Engineer: The target is an anti-sigma factor antagonist from Verrucomicrobiota: MEDEMNKNAFGADPTPERDRSNVLPLKGEIDLHVSPSVTASLNSMIEKKPQRLVVDLSDVTYIDSAGLAALIGAMQKVEGYGGKFLLAGLQETVRSIFEISRLDQVFQIFPDADAALAG

The starting minibinder is: MARELFRYFMSYFERYKDDPEFADEMEALLADGLLTLKILYGRSEDPEERAELMELIDRMGRALRAFVRRREQ

Co-folded model of the target and the binder:
């Protein structure tokens, strides 16, 4: 069975990165010092008004109130133009923070970025 | 449960509210916390929860307005 994502037989055009152009992967601890750069990255993607913007949290080990505020602000902007703001890949510790804050009832959350892109 | 969200955001704000390096972030934190409480209020059908959310929205709103006013001086 041929690899569906691989078009190398037709001229070496591997497009998985293009399918993820509206996915922002974050890493490590997202706190007050990091939040301005996260906001800047989100705003840059939001300028293109994607219908789906995915934040991949699978490598995020911690997020505090400042990081959560950055995500809320981005969600407001995306929903304001009718797009979907989606979170993916919450590790258990981060998921607990969302549940305590009831943000799991505010954001659309998926097991991973592929699920968020398909949904 | 709404009180936990309020405490989480307010304790963070109280920790950094006097640090001018992070004033923009603290204003955004209160504005986004307030937005979140309002979203939860709009989705709730429980009168006791709605009453608690109204109290928390009022408290966080007052904190935001006081902070903004202080920054403008």
């Amino acid at each position: 069975m041929e690899d569906e994502m691989n078009k190398n037989a037709f001229g070496a055009d591997p497009t998985p990165e293009r399918d993820r152009s509206n996915v922002l992967p974050l890493k490590g601890e997202i706190d007050l010092h990091v939040s301005p750069s996260v906001t800047a990255s989100l705003n840059s993607m939001i300028e293109k008004k994607p219908q789906r913007l995915v934040v991949d949290l699978s490598d995020v080990t911690y997020i505090d109130s400042a990081g959560l505020a950055a995500l809320i602000g981005a969600m407001q902007k995306v929903e304001g133009y009718g797009g979907k703001f989606l979170l993916a890949g919450l590790q258990e510790t981060v998921r607990s923070i969302f549940e305590i804050s009831r943000l799991d009832q505010v954001f659309q959350i998926f097991p991973d970025a592929d699920a968020a892109l398909a949904g | 449960m709404a009180r936990e969200l309020f405490r989480y955001f307010m304790s963070y704000f109280e920790r950094y509210k006097d640090d001018p390096e992070f004033a923009d972030e603290m204003e955004a934190l209160l504005a986004d916390g307030l937005l979140t409480l309002k979203i939860l209020y709009g989705r709730s059908e429980d009168p006791e929860e709605r009453a608690e959310l109204m109290e928390l929205i009022d408290r966080m709103g007052r904190a935001l307005r006081a902070f903004v006013r202080r920054r403008e001086q």

Analyst: All structures and binding outcomes here come from prediction, and none are measured.

Engineer: In the first round, what does F9->N do to the binder's affinity?

Analyst: Predicted affinity drops sharply. F9, in the binder's first helix, rests against target S65, L68 and I72, and with asparagine the complex cannot be modelled reliably. A small polar amide is probably a poor substitute for a ring covering that largely hydrophobic patch.

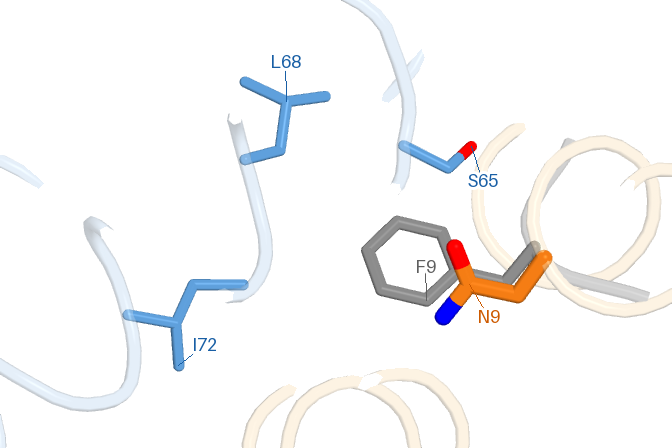
F9->N overlaid on the earlier pose near target S65, L68 and I72, with the old side chain gray, the new one orange and target residues blue. Each close-up shows one of several predicted models, with close polar atoms joined by dashes; only those that persist from model to model count as bonds in the text.

Engineer: Tighter or looser binding after Y12->E?

Analyst: Looser, by prediction. This first-helix tyrosine contacts target L32, D64, S65 and A66, with hydrogen bonds to D64 and the L32 backbone. The variant's placement is uncertain, but glutamate plausibly sacrifices nonpolar contact while bringing a negative charge near target D64.

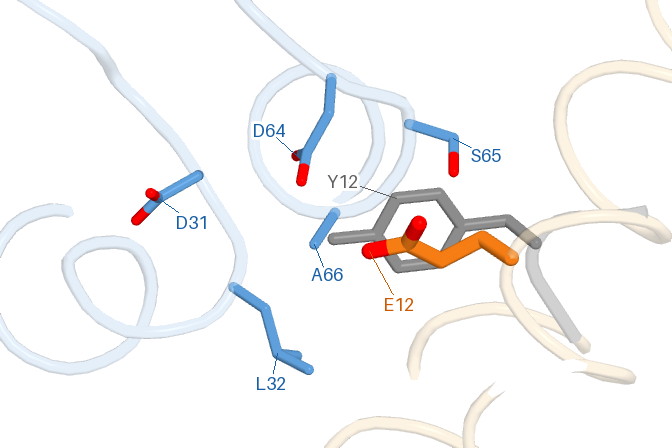
Y12->E beside target D31, L32, D64, S65 and A66.

Engineer: How does E25->D compare with the best design so far?

Analyst: It probably underperforms. E25, in the binder's second helix, lies against target L32 and P36. Aspartate keeps the charge but is one methylene shorter, so it may lack the reach, though there is no dependable pose to confirm that.

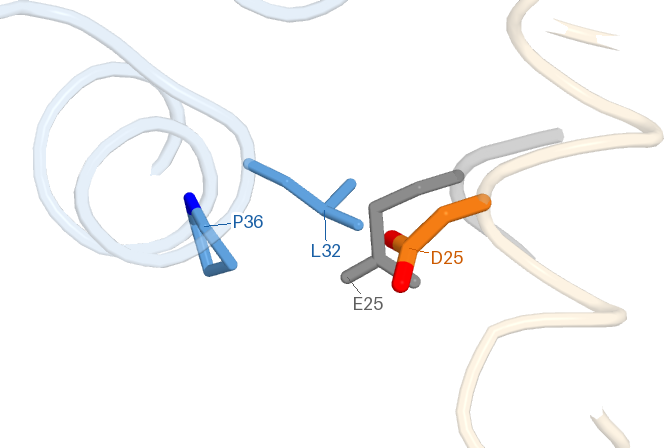
E25->D beside target L32 and P36.

Engineer: How would you characterise the impact of L35->I on the bound state?

Analyst: Its predicted stability is essentially unaltered. In the second helix, leucine touches target Q76, while isoleucine reaches both I72 and Q76. Elsewhere, binder Y8 loses its backbone hydrogen bond to target S65. Rearranging the same hydrophobic bulk brings no clear gain, so the swap is dropped.

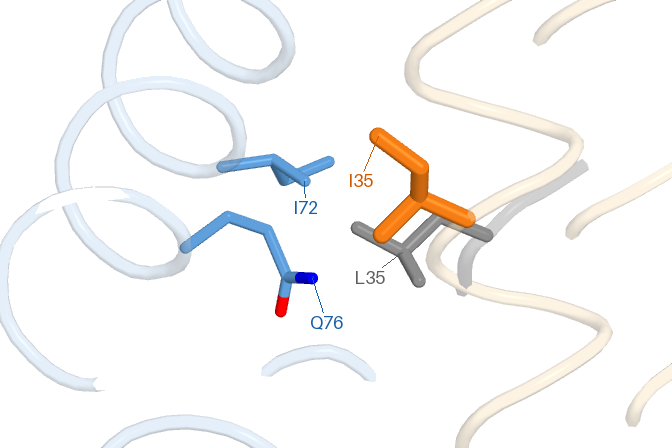
L35->I beside target I72 and Q76.

Engineer: Does L5->D improve, impair or maintain binding?

Analyst: It is expected to impair it severely. L5 sits in the first helix against target S101, and the aspartate variant has no trustworthy placement. The likely cost is putting a charge, which prefers water, where a nonpolar side chain lies against the target.

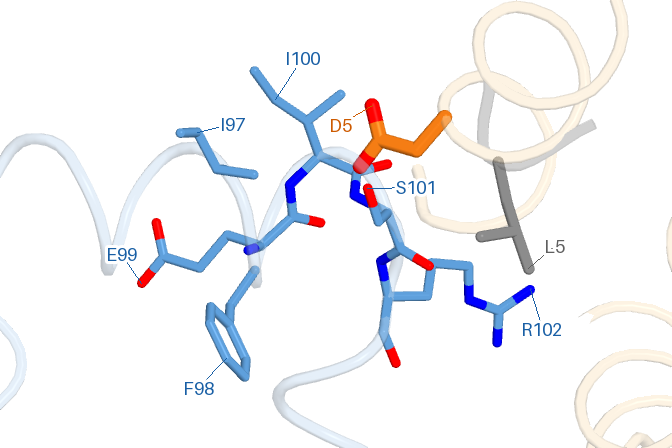
L5->D overlaid on the earlier pose near target I97 through R102.

Engineer: What is the effect of A2->K on affinity?

Analyst: Computed affinity decreases. A2, early in the first helix, only grazes target R102. A long, positive lysine might repel that arginine or crowd its surroundings, but the variant's structure is too uncertain to tell.

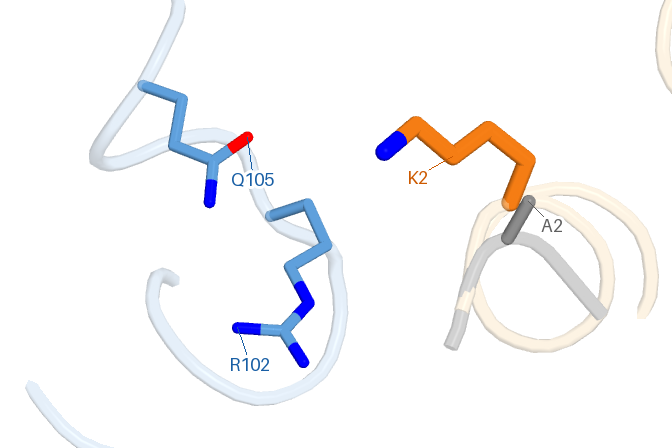
A2->K beside target R102 and Q105.

Engineer: Is binding tighter or looser with E4->Y?

Analyst: Neither, really, in the prediction. The first-helix glutamate just brushes target I100, whereas tyrosine settles against it. The added contact brings no evident benefit, perhaps because it lies at the interface's edge, and the binder keeps E4.

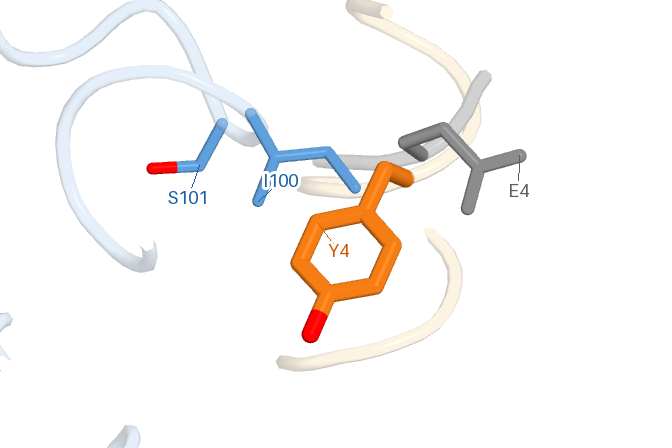
E4->Y beside target I100 and S101.

Engineer: How does L40->Q fare against the best design so far?

Analyst: It probably underperforms by a wide margin. L40, in the second helix, leans on target R102, and glutamine leaves the binding pose unresolved. Arginine has a hydrocarbon stem beneath its charged tip, which may suit leucine better than a polar amide.

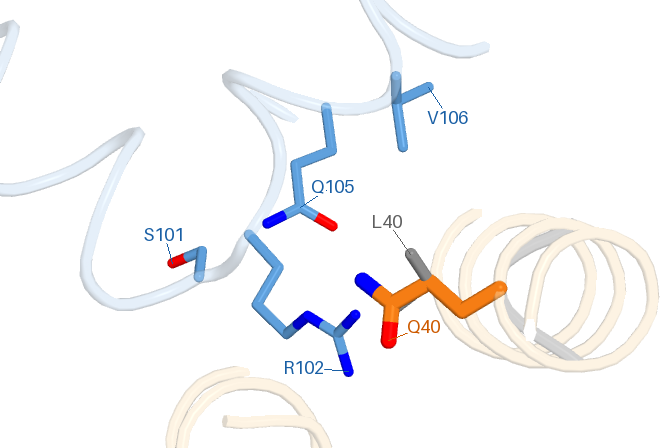
L40->Q overlaid on the earlier pose near target S101, R102, Q105 and V106.

Engineer: What does L35->Y do to the bound state?

Analyst: The modelled bound state is stabilised. Tyrosine keeps leucine's contact with target Q76 and adds M75. Its longer, flat side chain seems to cover this target helix in a way that neither leucine nor isoleucine does. The best design so far now carries Y35.

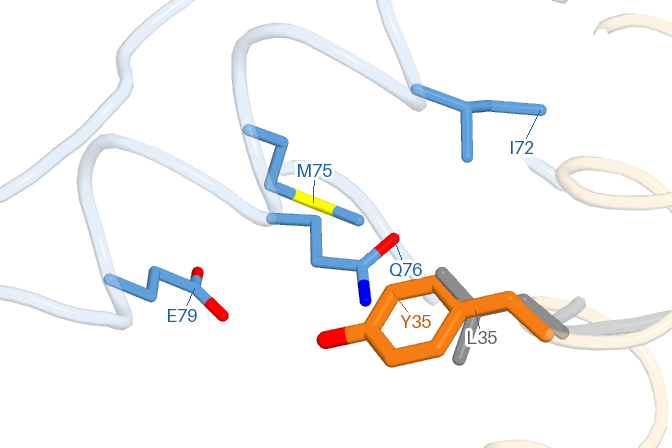
L35->Y beside target I72, M75, Q76 and E79.

Engineer: On that design, would M1->W improve, impair or maintain binding?

Analyst: The prediction is a large impairment. Either residue at the binder's N-terminus touches target R102, but other contacts shift. Binder E4 loses target I100, binder F9 loses target L68, and binder L40 loses target R102, although binder M26 gains target L32. The bulky indole may disturb how the binder sits.

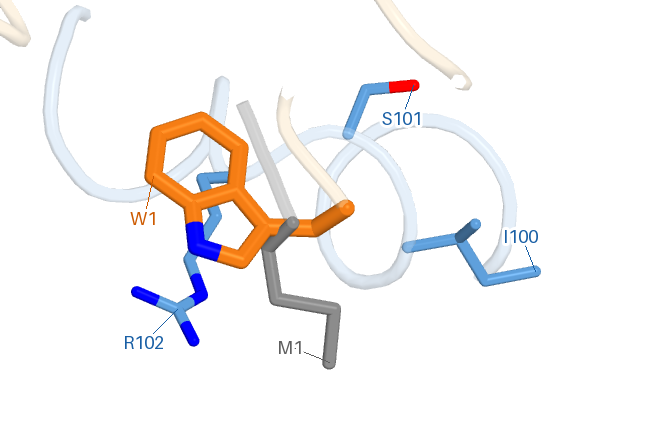
M1->W beside target I100, S101 and R102.

Engineer: How does affinity respond to L40->S?

Analyst: It is predicted to decrease. Binder L40 now contacts both R102 and V106 on the target, while serine holds no consistent contact. Together with the glutamine round, this suggests the position needs nonpolar bulk.

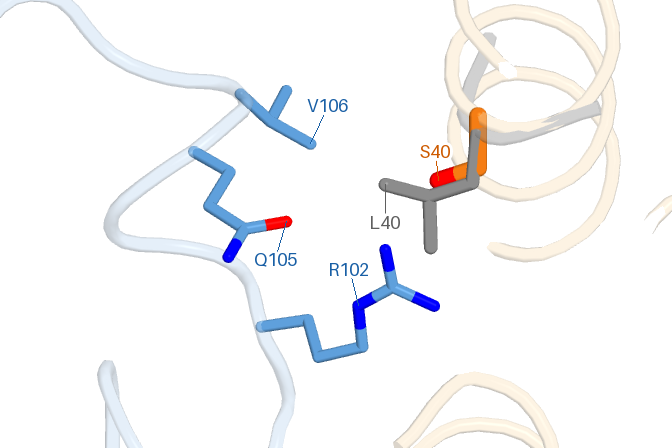
L40->S beside target R102, Q105 and V106.

Engineer: Tighter or looser after Y8->L?

Analyst: Tighter, as modelled. The first-helix tyrosine lies against target D64, S65, L68 and I97. Leucine gives up that packing but keeps the backbone hydrogen bond to target S65, and neighbouring binder F9 gains target A69. A smaller side chain may let the helix seat better, though the contacts alone don't establish why. L8 joins Y35 in the best design so far.

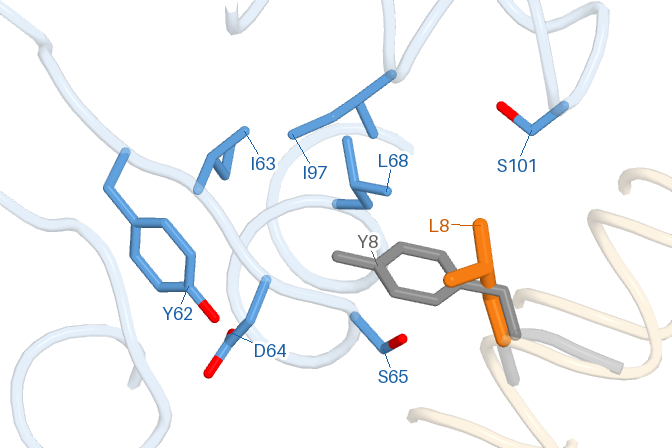
Y8->L among target residues including D64, S65, L68 and I97.

Engineer: With L8 in place, how does M1->W compare with the best design so far?

Analyst: It probably falls far short again. Tryptophan retains methionine's contact with target R102, but binder F9 comes away from target S65 and L68, and binder I39 from target V106. Both tryptophan rounds disturb F9, suggesting that bulk at the terminus can cost contacts further along the helix.

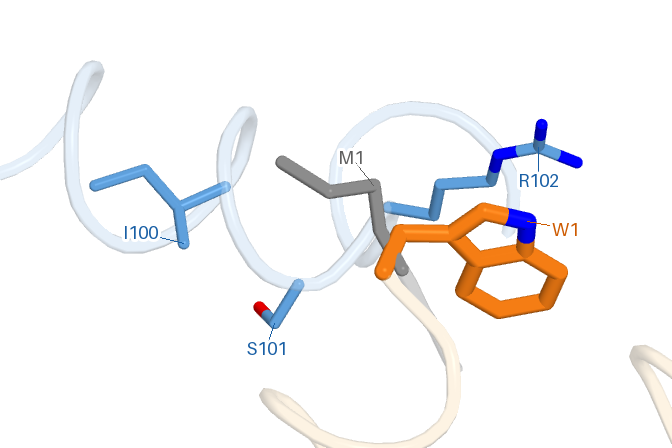
M1->W in the L8 design, beside target I100, S101 and R102.

Engineer: How is the bound state affected by F9->T?

Analyst: It is strongly destabilised in the prediction. The ring spans target S65, L68, A69 and I72, whereas threonine scarcely reaches S65. Threonine is also less suited to helices, but since asparagine fares as poorly, the missing hydrophobic surface is the likelier shared cause.

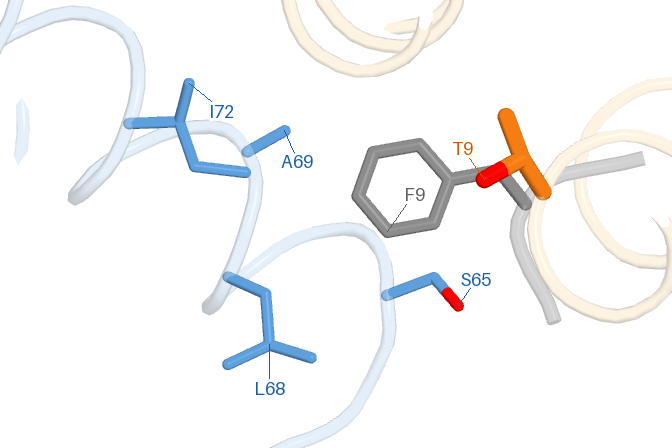
F9->T beside target S65, L68, A69 and I72.

Engineer: Is E4->Q likely to improve, impair or maintain binding?

Analyst: It is expected to maintain it. Glutamate and glutamine both rest on target I100 in this design, so the charge appears to matter little. That fits the neutral tyrosine round, and binder E4 stays.

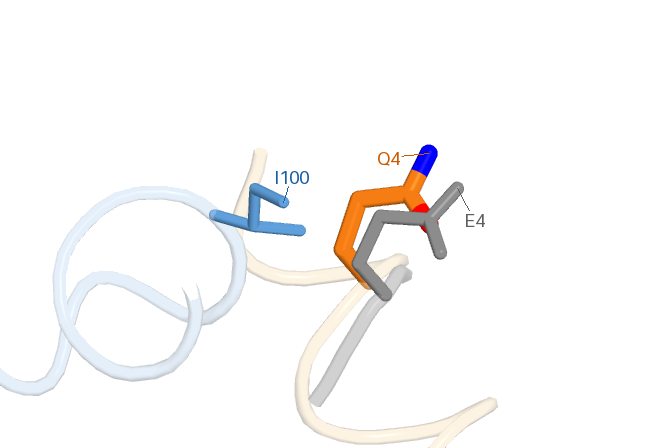
E4->Q beside target I100.

Engineer: What effect does Y35->A have on affinity?

Analyst: Predicted affinity falls. Here the tyrosine lies against target Q76, which alanine hardly reaches. Cutting back to a methyl group presumably leaves that surface uncovered, so the binder keeps Y35.

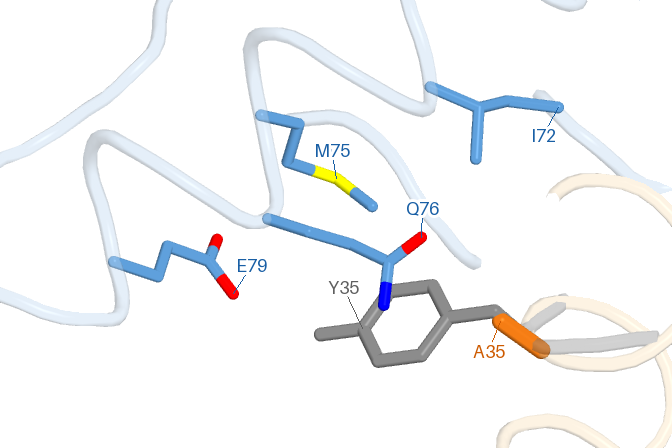
Y35->A beside target I72, M75, Q76 and E79.

Engineer: Does T36->A make binding tighter or looser?

Analyst: Much tighter, by prediction. In the second helix, threonine only skims target I72, L103 and V106. Alanine sits against I72, and neighbouring binder Y35 picks up target I72 and M75. Removing a branched, polar side chain may let the helices fit more closely, and alanine also favors helix formation. A36 is carried forward with L8 and Y35.

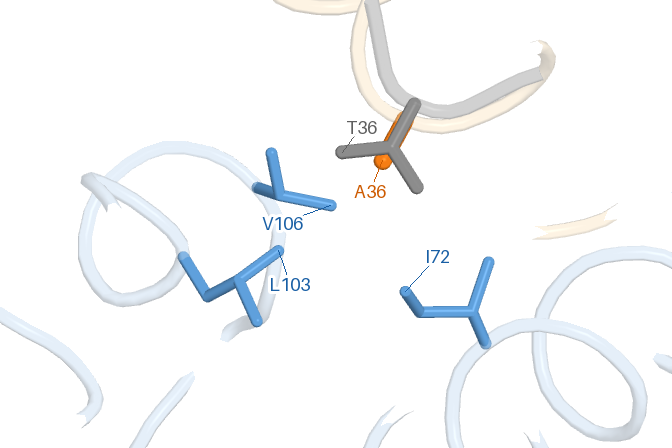
T36->A beside target I72, L103 and V106.

Engineer: How does F22->N measure up to the best design so far?

Analyst: It probably matches it. F22, in the loop between the binder's first two helices, contacts target L32 and H33, while asparagine makes only glancing contact with L32. The loss may be tolerated because other binder residues also cover that leucine. With no gain, F22 stays.

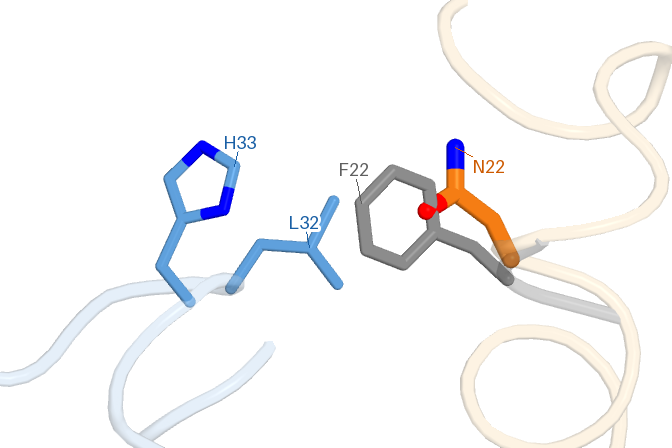
F22->N beside target L32 and H33.

Engineer: How would you describe the bound state after Y12->L?

Analyst: It is modelled as about equally stable. Tyrosine touches target L32, D64, S65 and A66 and hydrogen-bonds to D64, while leucine keeps only A66. Binder M26 gains target L32, and binder L29 loses target A69. The contacts don't readily explain the tie, but it suggests that glutamate's earlier cost comes more from its charge than from losing the ring. The swap is not kept.

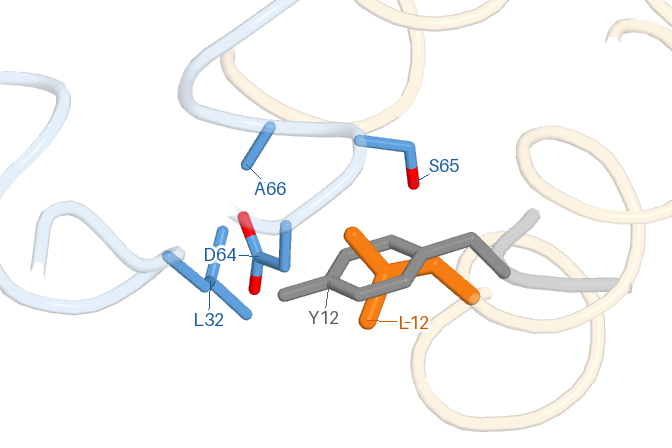
Y12->L beside target L32, D64, S65 and A66.

Engineer: Which design ranks best overall?

Analyst: The one carrying Y8->L + L35->Y + T36->A, which is predicted to bind far better than the start and has a confidently modelled interface.

Its sequence is: MARELFRLFMSYFERYKDDPEFADEMEALLADGLYALKILYGRSEDPEERAELMELIDRMGRALRAFVRRREQ

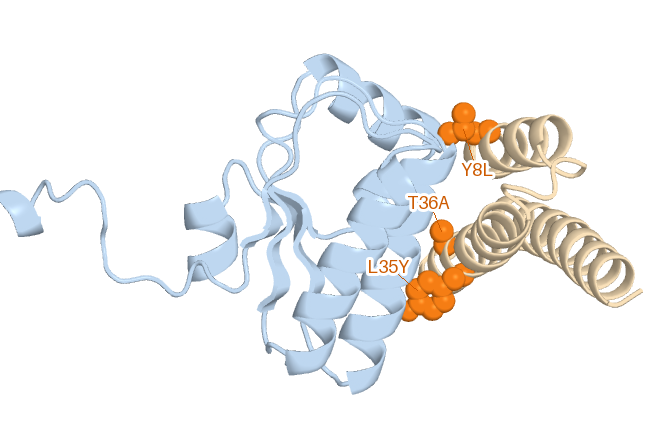
The final complex, with the target pale blue, the binder pale orange and the side chains of Y8->L + L35->Y + T36->A as orange spheres.

Engineer: So what does this target want from a binder?

Analyst: The predictions favor hydrophobic anchors on the binder's first two helices: phenylalanine at 9 across target S65, L68, A69 and I72, leucine at 5 against target S101 and L103, and leucine at 40 against target R102 and V106. Every polar or charged replacement tried at those positions ranks lower.

Around the anchors, they favor matching size to the available space. Binder position 36 does much better with alanine against target I72, and position 8 prefers leucine to tyrosine. Position 35 benefits from tyrosine, which in the final model covers target I72, M75 and Q76 and hydrogen-bonds to E79. Position 25 prefers glutamate to the shorter aspartate.

Binder positions 4 and 22 tolerate the swaps tried, and 12 accepts tyrosine or leucine. Binder E49 forms a salt bridge with target R102, and binder R43 hydrogen-bonds to the backbone of target Q105, though no round tests either. Besides weakening the anchors, the predictions argue against tryptophan at binder position 1, lysine at 2, glutamate at 12 and alanine at 35.